# A minibinder against a DUF3800 domain-containing protein

A tyrosine sits on one strand of our target, a DUF3800 domain-containing protein from Corynebacterium, offering both a ring to lean on and a hydroxyl to bond with. Nonpolar side chains line the nearby strands, and charged loops and helices border the site.

The target sequence: MGKNADRSVRLCYLDESETTDDSFYTFGALMCSPAQAVNVEEEINELGDQLHSRYSTVLPSQSEFHAVEIFHGKGHWRQIAMADRFDLFSEIVQVIKRQKPIFVTRTIDENLYRARYGTRAFPLHQQTMGYILDEVEKQMRKNYSDDRALIFADEHHSANDSRASLRAARGKALKGKISVALDHIFDTAYFGPSDHSRLLQAVDVCTYFYQKGRFSAPMNNAWARSQVERICSEVDSLLEYEYVWPKQ

The starting binder, a helical chain of 67 residues: MKKKYTKEEALKIIDEMVPKNAKNLLIIVLELNKADVTDEEFDEILRYLMKKLQEHYEEYKKEKEKQ

In silico complex, binder last:
Amino acid sequence: MGKNADRSVRLCYLDESETTDDSFYTFGALMCSPAQAVNVEEEINELGDQLHSRYSTVLPSQSEFHAVEIFHGKGHWRQIAMADRFDLFSEIVQVIKRQKPIFVTRTIDENLYRARYGTRAFPLHQQTMGYILDEVEKQMRKNYSDDRALIFADEHHSANDSRASLRAARGKALKGKISVALDHIFDTAYFGPSDHSRLLQAVDVCTYFYQKGRFSAPMNNAWARSQVERICSEVDSLLEYEYVWPKQ
Amino acid sequence: MKKKYTKEEALKIIDEMVPKNAKNLLIIVLELNKADVTDEEFDEILRYLMKKLQEHYEEYKKEKEKQ
């Protein structure tokens, strides 16, 4: 009675990232307790406030942290020193790391996938979503068998496809893609704006640097290369599981 | 020792908190962990929460597109 009345949920924040040459398509999942998520949100908000204080005429007080825009210095980020932008990434990863959440990835090698399946290939978003949800279910069975996972993802033009992907995964419509029934994952997910969730911004940073460390060419500039390598190493220390499919 | 909610009370909490706290979803989730319900009822409560969050976001998105 008491433990069932205190049962917990796991908040699972998803993000996708694709290499600029369309060679690798990755979903990352950041899984945390509500208490861990609250702490991450509070500390990232504090980072935002500190950055705003330093750049008050350039950045709004509650700027959205979108990794690709920060990395390339787009929009308001153009006026933010590159060193400060890289330090922000490291600070975000350290905030996440202190809470010890679970971070997992699944990646499709797009060239091998197209070579193997050609025009019969299932859409990349749906296929990779199925894979990451399969891994989330395995983590739930391993560590949180009495809990339920709630899925949160950034809403873009693919929101309806993402809901279809979740329903297909639960009904095993993704033949040969889902190794387990998704008994711990709700069949309804929240798809909303990343500017409303520091946790969606957190998984965006983690997934971005996971992919950059694995699948992107090293930067030419030696200092920038060392900064990217440092941040990628920090993200790697969070990683509980990764798998790139298909294999050669 | 701590207040425990029935299913009906949990649904009321969702209706009251989602409009006020859409940006702070974690407060809502923490409060719902206090429900004293069966596993099936808890699943129903969480499905209701996710539905209400999505409806709130769709309303927000429509208003933003008008601006």

All structures and judgments about binding here come from computation, and no experiment supports them. Each mutant is built from, and compared with, the best design so far, which we call the template.

## Helix 3 and the target's strands

What happens when F42->Q makes a position on binder helix 3 polar? The mutation is predicted to be harmless, and the template stays. Phenylalanine rests against target R7 and V9. Glutamine gives up V9 but adds a hydrogen bond to R7, which may be an even trade.

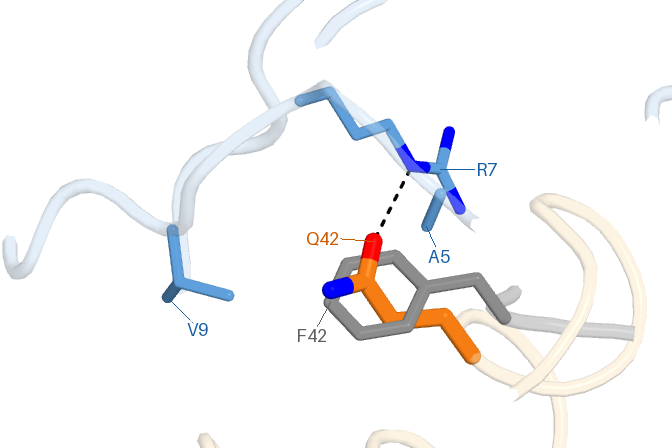
F42->Q, with the old side chain in gray, the new one in orange, and target A5, R7 and V9 in blue. In every panel, a dashed line is a polar contact in that particular model; the text counts only contacts that most of the models share.

And L46->V, a turn further along? By the model, binding is about as likely as before, so leucine remains. The shorter valine loses target V9 and L150 but still reaches F186. Binder F42 now touches F186 too, perhaps compensating.

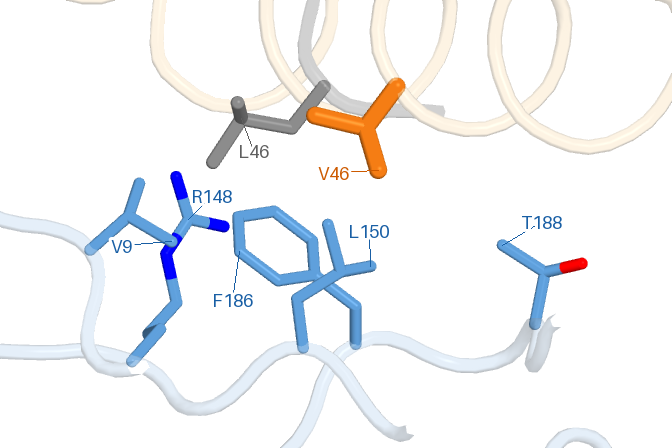
L46->V among target V9, R148, L150, F186 and T188.

What if D43->G removes a side chain from the same helix? The prediction hardly moves, and we keep aspartate. Its salt bridge to target R148 disappears, along with most of its contact with F186, while binder F42 and R47 gain packing nearby. That bridge appears dispensable.

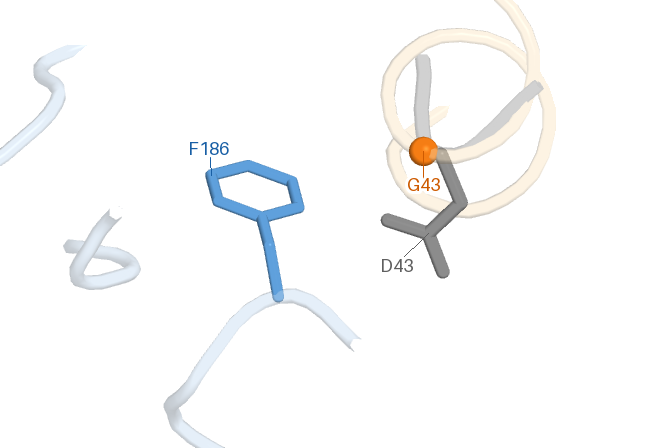
D43->G beside target F186, with the old binder laid onto the new pose.

## Around target F152 and Y190

How does L25->P fare at the start of binder helix 2? It is predicted to be helpful, and this mutant becomes the template. Both side chains lie against target F152, but the neighbors change: binder K23 now meets target H196, and binder N24 hydrogen-bonds to target E41. Proline restricts the backbone and suits a helix's first turn, so it may position the preceding loop.

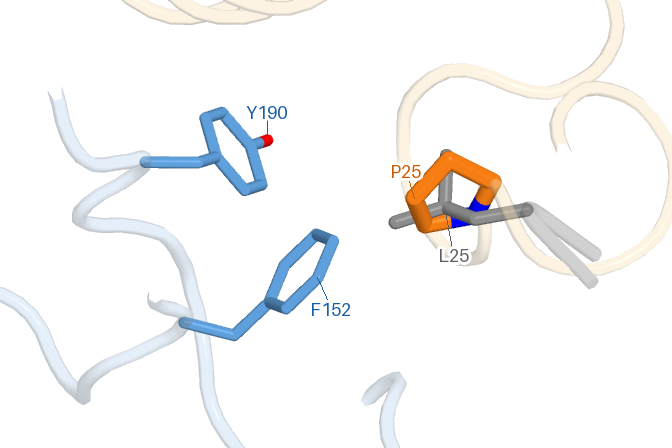
L25->P next to target F152 and Y190.

Back on helix 3, what about L46->I? The model finds it neutral, and the template is unchanged. Isoleucine holds on to target L150 and F186 while losing V9. As with valine, a different nonpolar shape seems acceptable here.

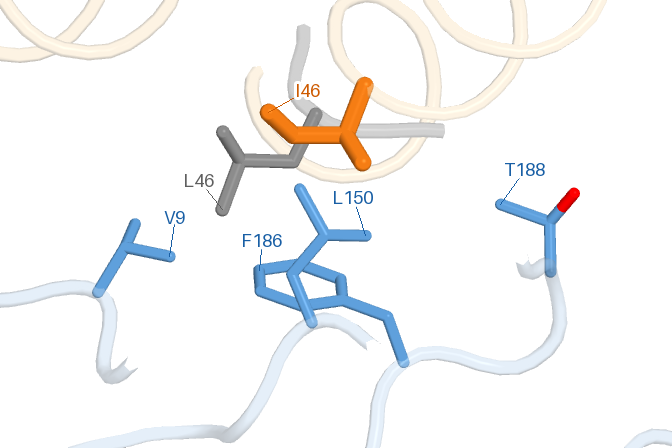
L46->I with target V9, L150, F186 and T188.

Does A22->G, in the loop before helix 2, make a difference? Very little is predicted, so alanine stays. Its backbone hydrogen bond to target Y190 dwindles to a glancing contact, suggesting that the interface can manage without it.

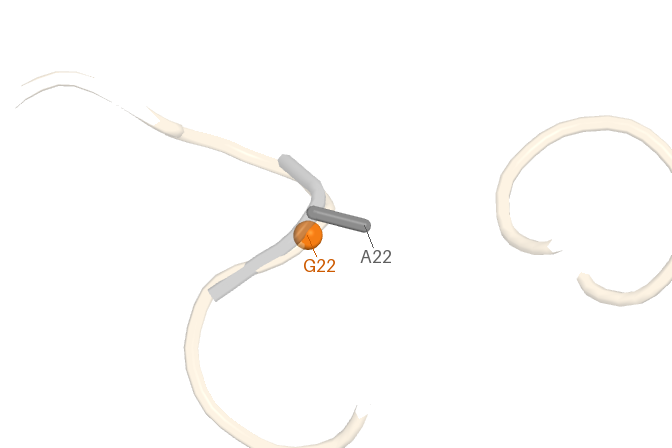
A22->G, with no target residue near enough to draw.

What would you expect of M50->Y, midway along helix 3? This mutant is less likely to bind, by the model, and is set aside. Methionine nestles among target L150, F152, T188, A189 and Y190. With tyrosine the binder cannot be placed reliably, so its contacts are unknown. A rigid ring may not fit where a flexible chain does.

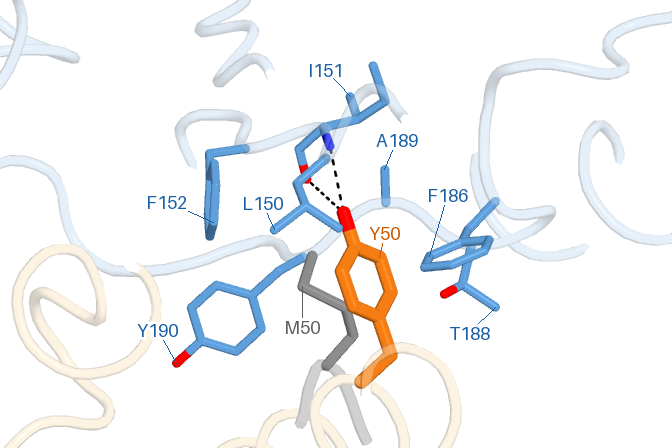
M50->Y amid target residues including L150, F152, T188, A189 and Y190.

## The binder's loops and helix 1

Suppose we make A35->G in the loop after helix 2? It is predicted to be harmless, and is not carried forward. Alanine only grazes target R7 and glycine has no lasting contact, so there is probably little to lose.

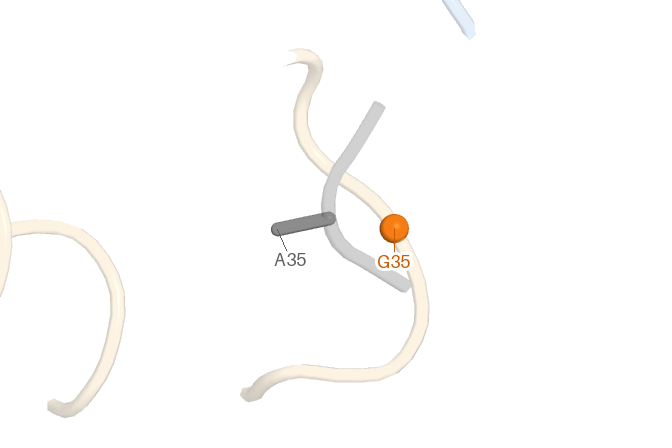
A35->G, with no target residue within drawing range.

What does K23->T do in the loop before helix 2? Binding is no more or less likely, by the model, and lysine stays. Threonine keeps the contact with target H196, adds a hydrogen bond to it and reaches P193, while binder Y57 loses target F191. A new hydrogen bond need not bring a net gain.

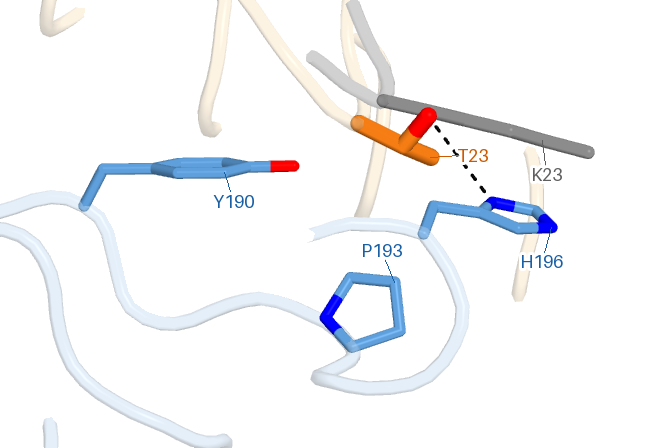
K23->T near target Y190, P193 and H196.

And I13->M, over on helix 1? The predicted effect is negligible, leaving the template as it is. Neither side chain steadily touches the target. Contacts shift elsewhere, including a new hydrogen bond from binder N33 to target S8, without evident benefit.

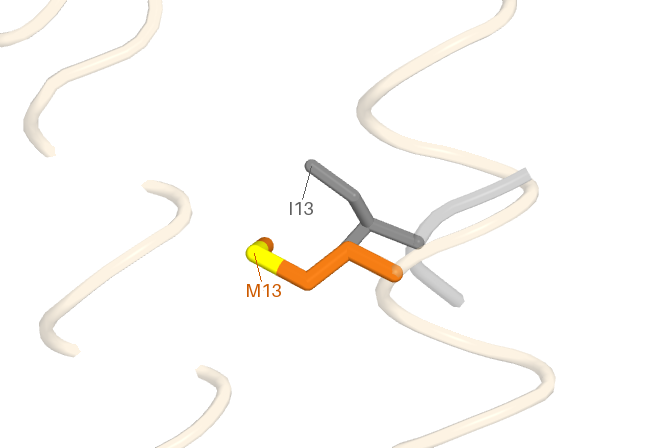
I13->M, with no target residue close enough to show.

## The faces of helices 2 and 3

What happens when K34->Y on helix 2 and Q54->H on helix 3 come together? The pair is predicted to be helpful, and both enter the template. Binder position 34 has no steady partner before or after. Histidine preserves glutamine's hydrogen bond and packing with target R163, but drops its contacts with Y190 and the F191 backbone. Binder K61 also loses its salt bridge to target E155. These contacts do not explain the gain, and neither mutation can be credited alone.

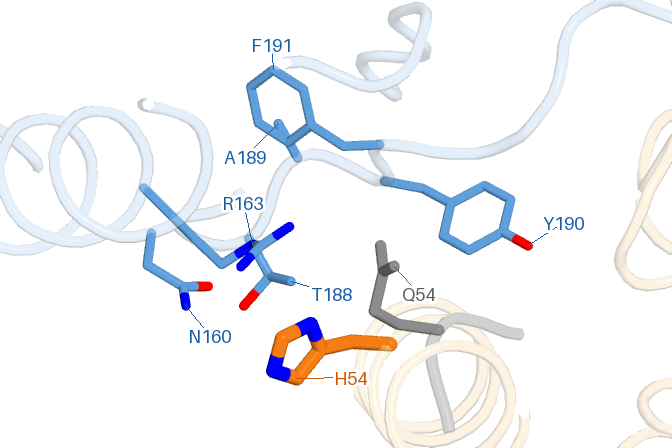
Q54->H with nearby target residues, including R163, Y190 and F191.

Returning to the start of helix 2, what of P25->I? The model makes this mutant far less likely to bind, so proline stays. Isoleucine touches target F152 and Y190 just as proline does, yet the preceding binder loop loses contacts with target Y190, P193 and E41. Since proline outperforms both leucine and isoleucine, its advantage probably lies in backbone shape.

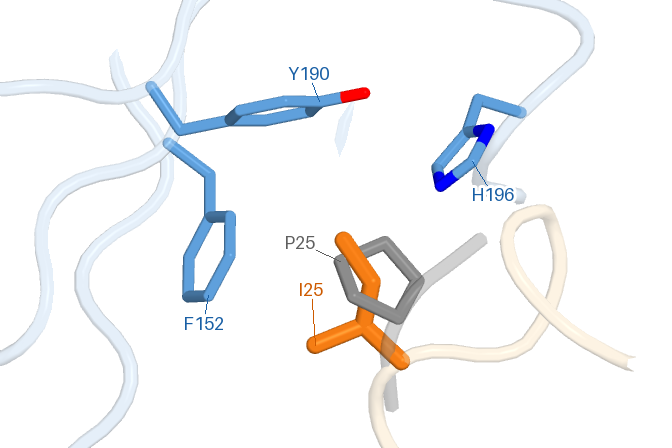
P25->I beside target F152, Y190 and H196.

How about N24->E, the loop position next door? It is predicted to be harmful, and we retain asparagine. That neutral amide hydrogen-bonds to target E41 and the H196 backbone. Glutamate loses these bonds and brings a negative charge close to E41, making repulsion a plausible cause.

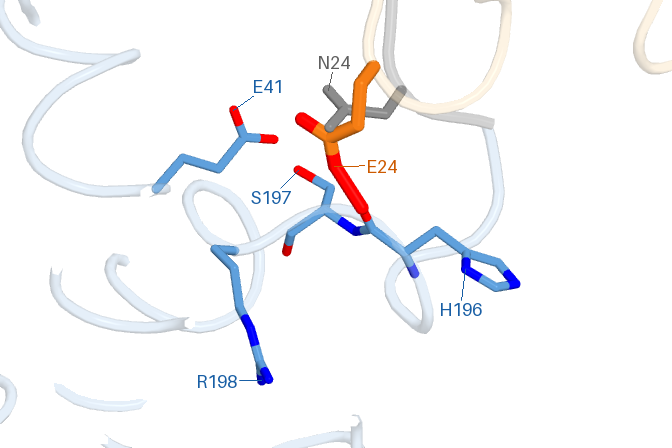
N24->E with target E41, H196, S197 and R198.

What does the same substitution, N33->E, do near the other end of helix 2? Here binding becomes more likely, by the model, and the mutant is our new template. Asparagine leans on target S8, whereas glutamate forms a salt bridge with target K3 and touches target P34. Although binder H54 loses its hydrogen bond to target R163, pairing opposite charges appears to outweigh that.

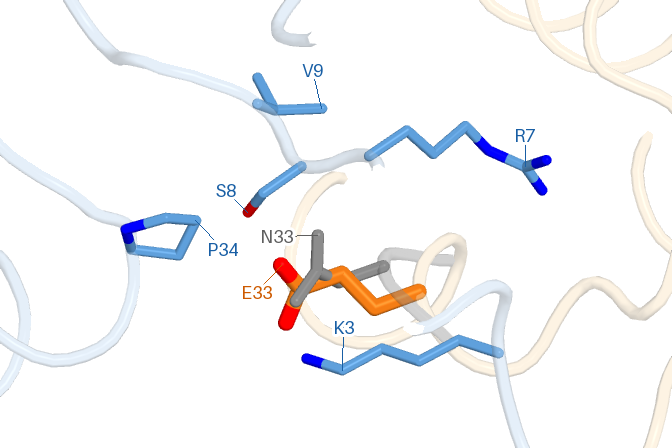
N33->E among target K3, R7, S8, V9 and P34.

What follows when L26->G strips a side chain from helix 2? The mutation is predicted to be helpful and joins the template. Leucine presses against target P34, A37 and V38, while glycine merely brushes that surface. Binder N24 and I27 now reach target V38, so removing bulk may let the helices settle together. The loop contacts lost with P25->I vanish here too, including the hydrogen bond to target E41, so their loss alone cannot explain that earlier result.

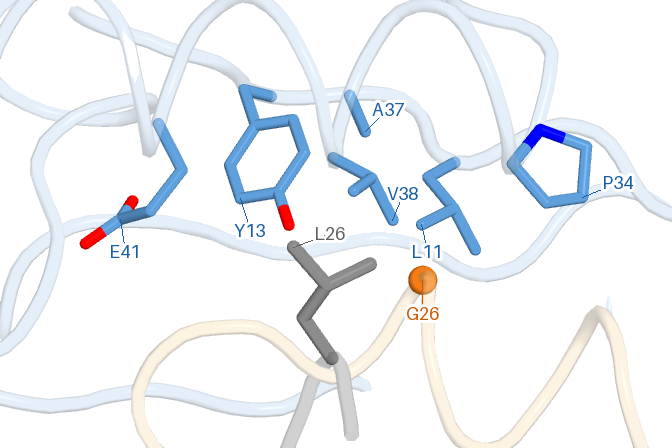
L26->G facing target L11, Y13, P34, A37, V38 and E41.

And if L46->R puts a charge on helix 3? The mutation is predicted to be very harmful, and leucine is kept. Leucine fits against target V9, R148, L150 and F186. Arginine gains a salt bridge to target D147, but retains only the F186 packing and approaches the positive R148. Because valine sheds packing here without penalty, charge or length is the likelier problem.

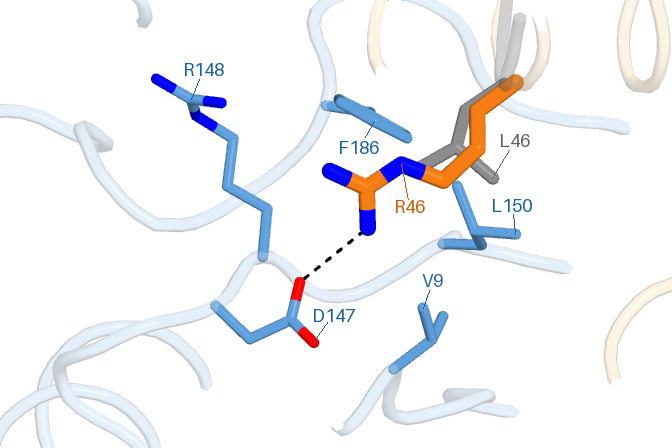
L46->R with target V9, D147, R148, L150 and F186.

## The whole interface

The best design carries L25->P, L26->G, N33->E, K34->Y and Q54->H. By the model, it is far more likely to bind than the starting binder, and its interface is predicted with confidence.

Its sequence: MKKKYTKEEALKIIDEMVPKNAKNPGIIVLELEYADVTDEEFDEILRYLMKKLHEHYEEYKKEKEKQ

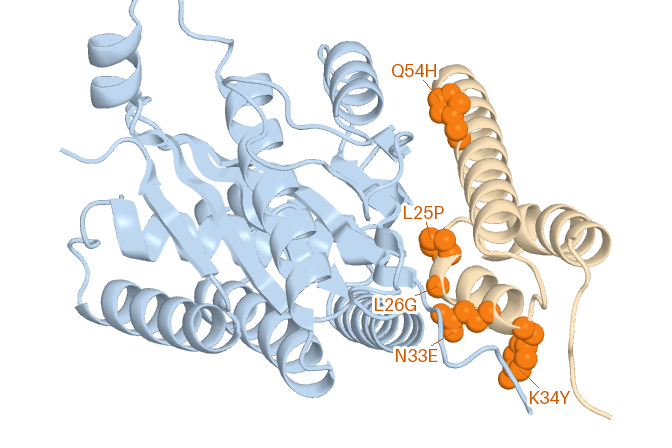
The final complex, with the target in pale blue, the binder in pale orange and side chains that differ from the start as orange spheres.

So what does this target want? The predictions favor a nonpolar center, with binder P25, V29, L46, M50 and L53 covering target V9, L150, F152 and F186, and binder Y57 and Y60 extending over target Y190, P193 and H196. Binder position 46 accepts leucine, isoleucine or valine, while position 50 prefers flexible methionine to tyrosine. Helix 2 does best with proline at 25 and glycine at 26, preceded by a neutral asparagine at 24. Binder Y34 and H54 are supported only as a pair.

At the rim, the predictions favor glutamate at binder position 33, facing target K3. Binder D39, R47 and K64 also meet opposite charges, though no mutant tests them, and the bridge from binder D43 seems optional. The changes to avoid, by the model, are arginine at 46, tyrosine at 50, replacing the proline at 25, and a negative charge at 24 beside target E41.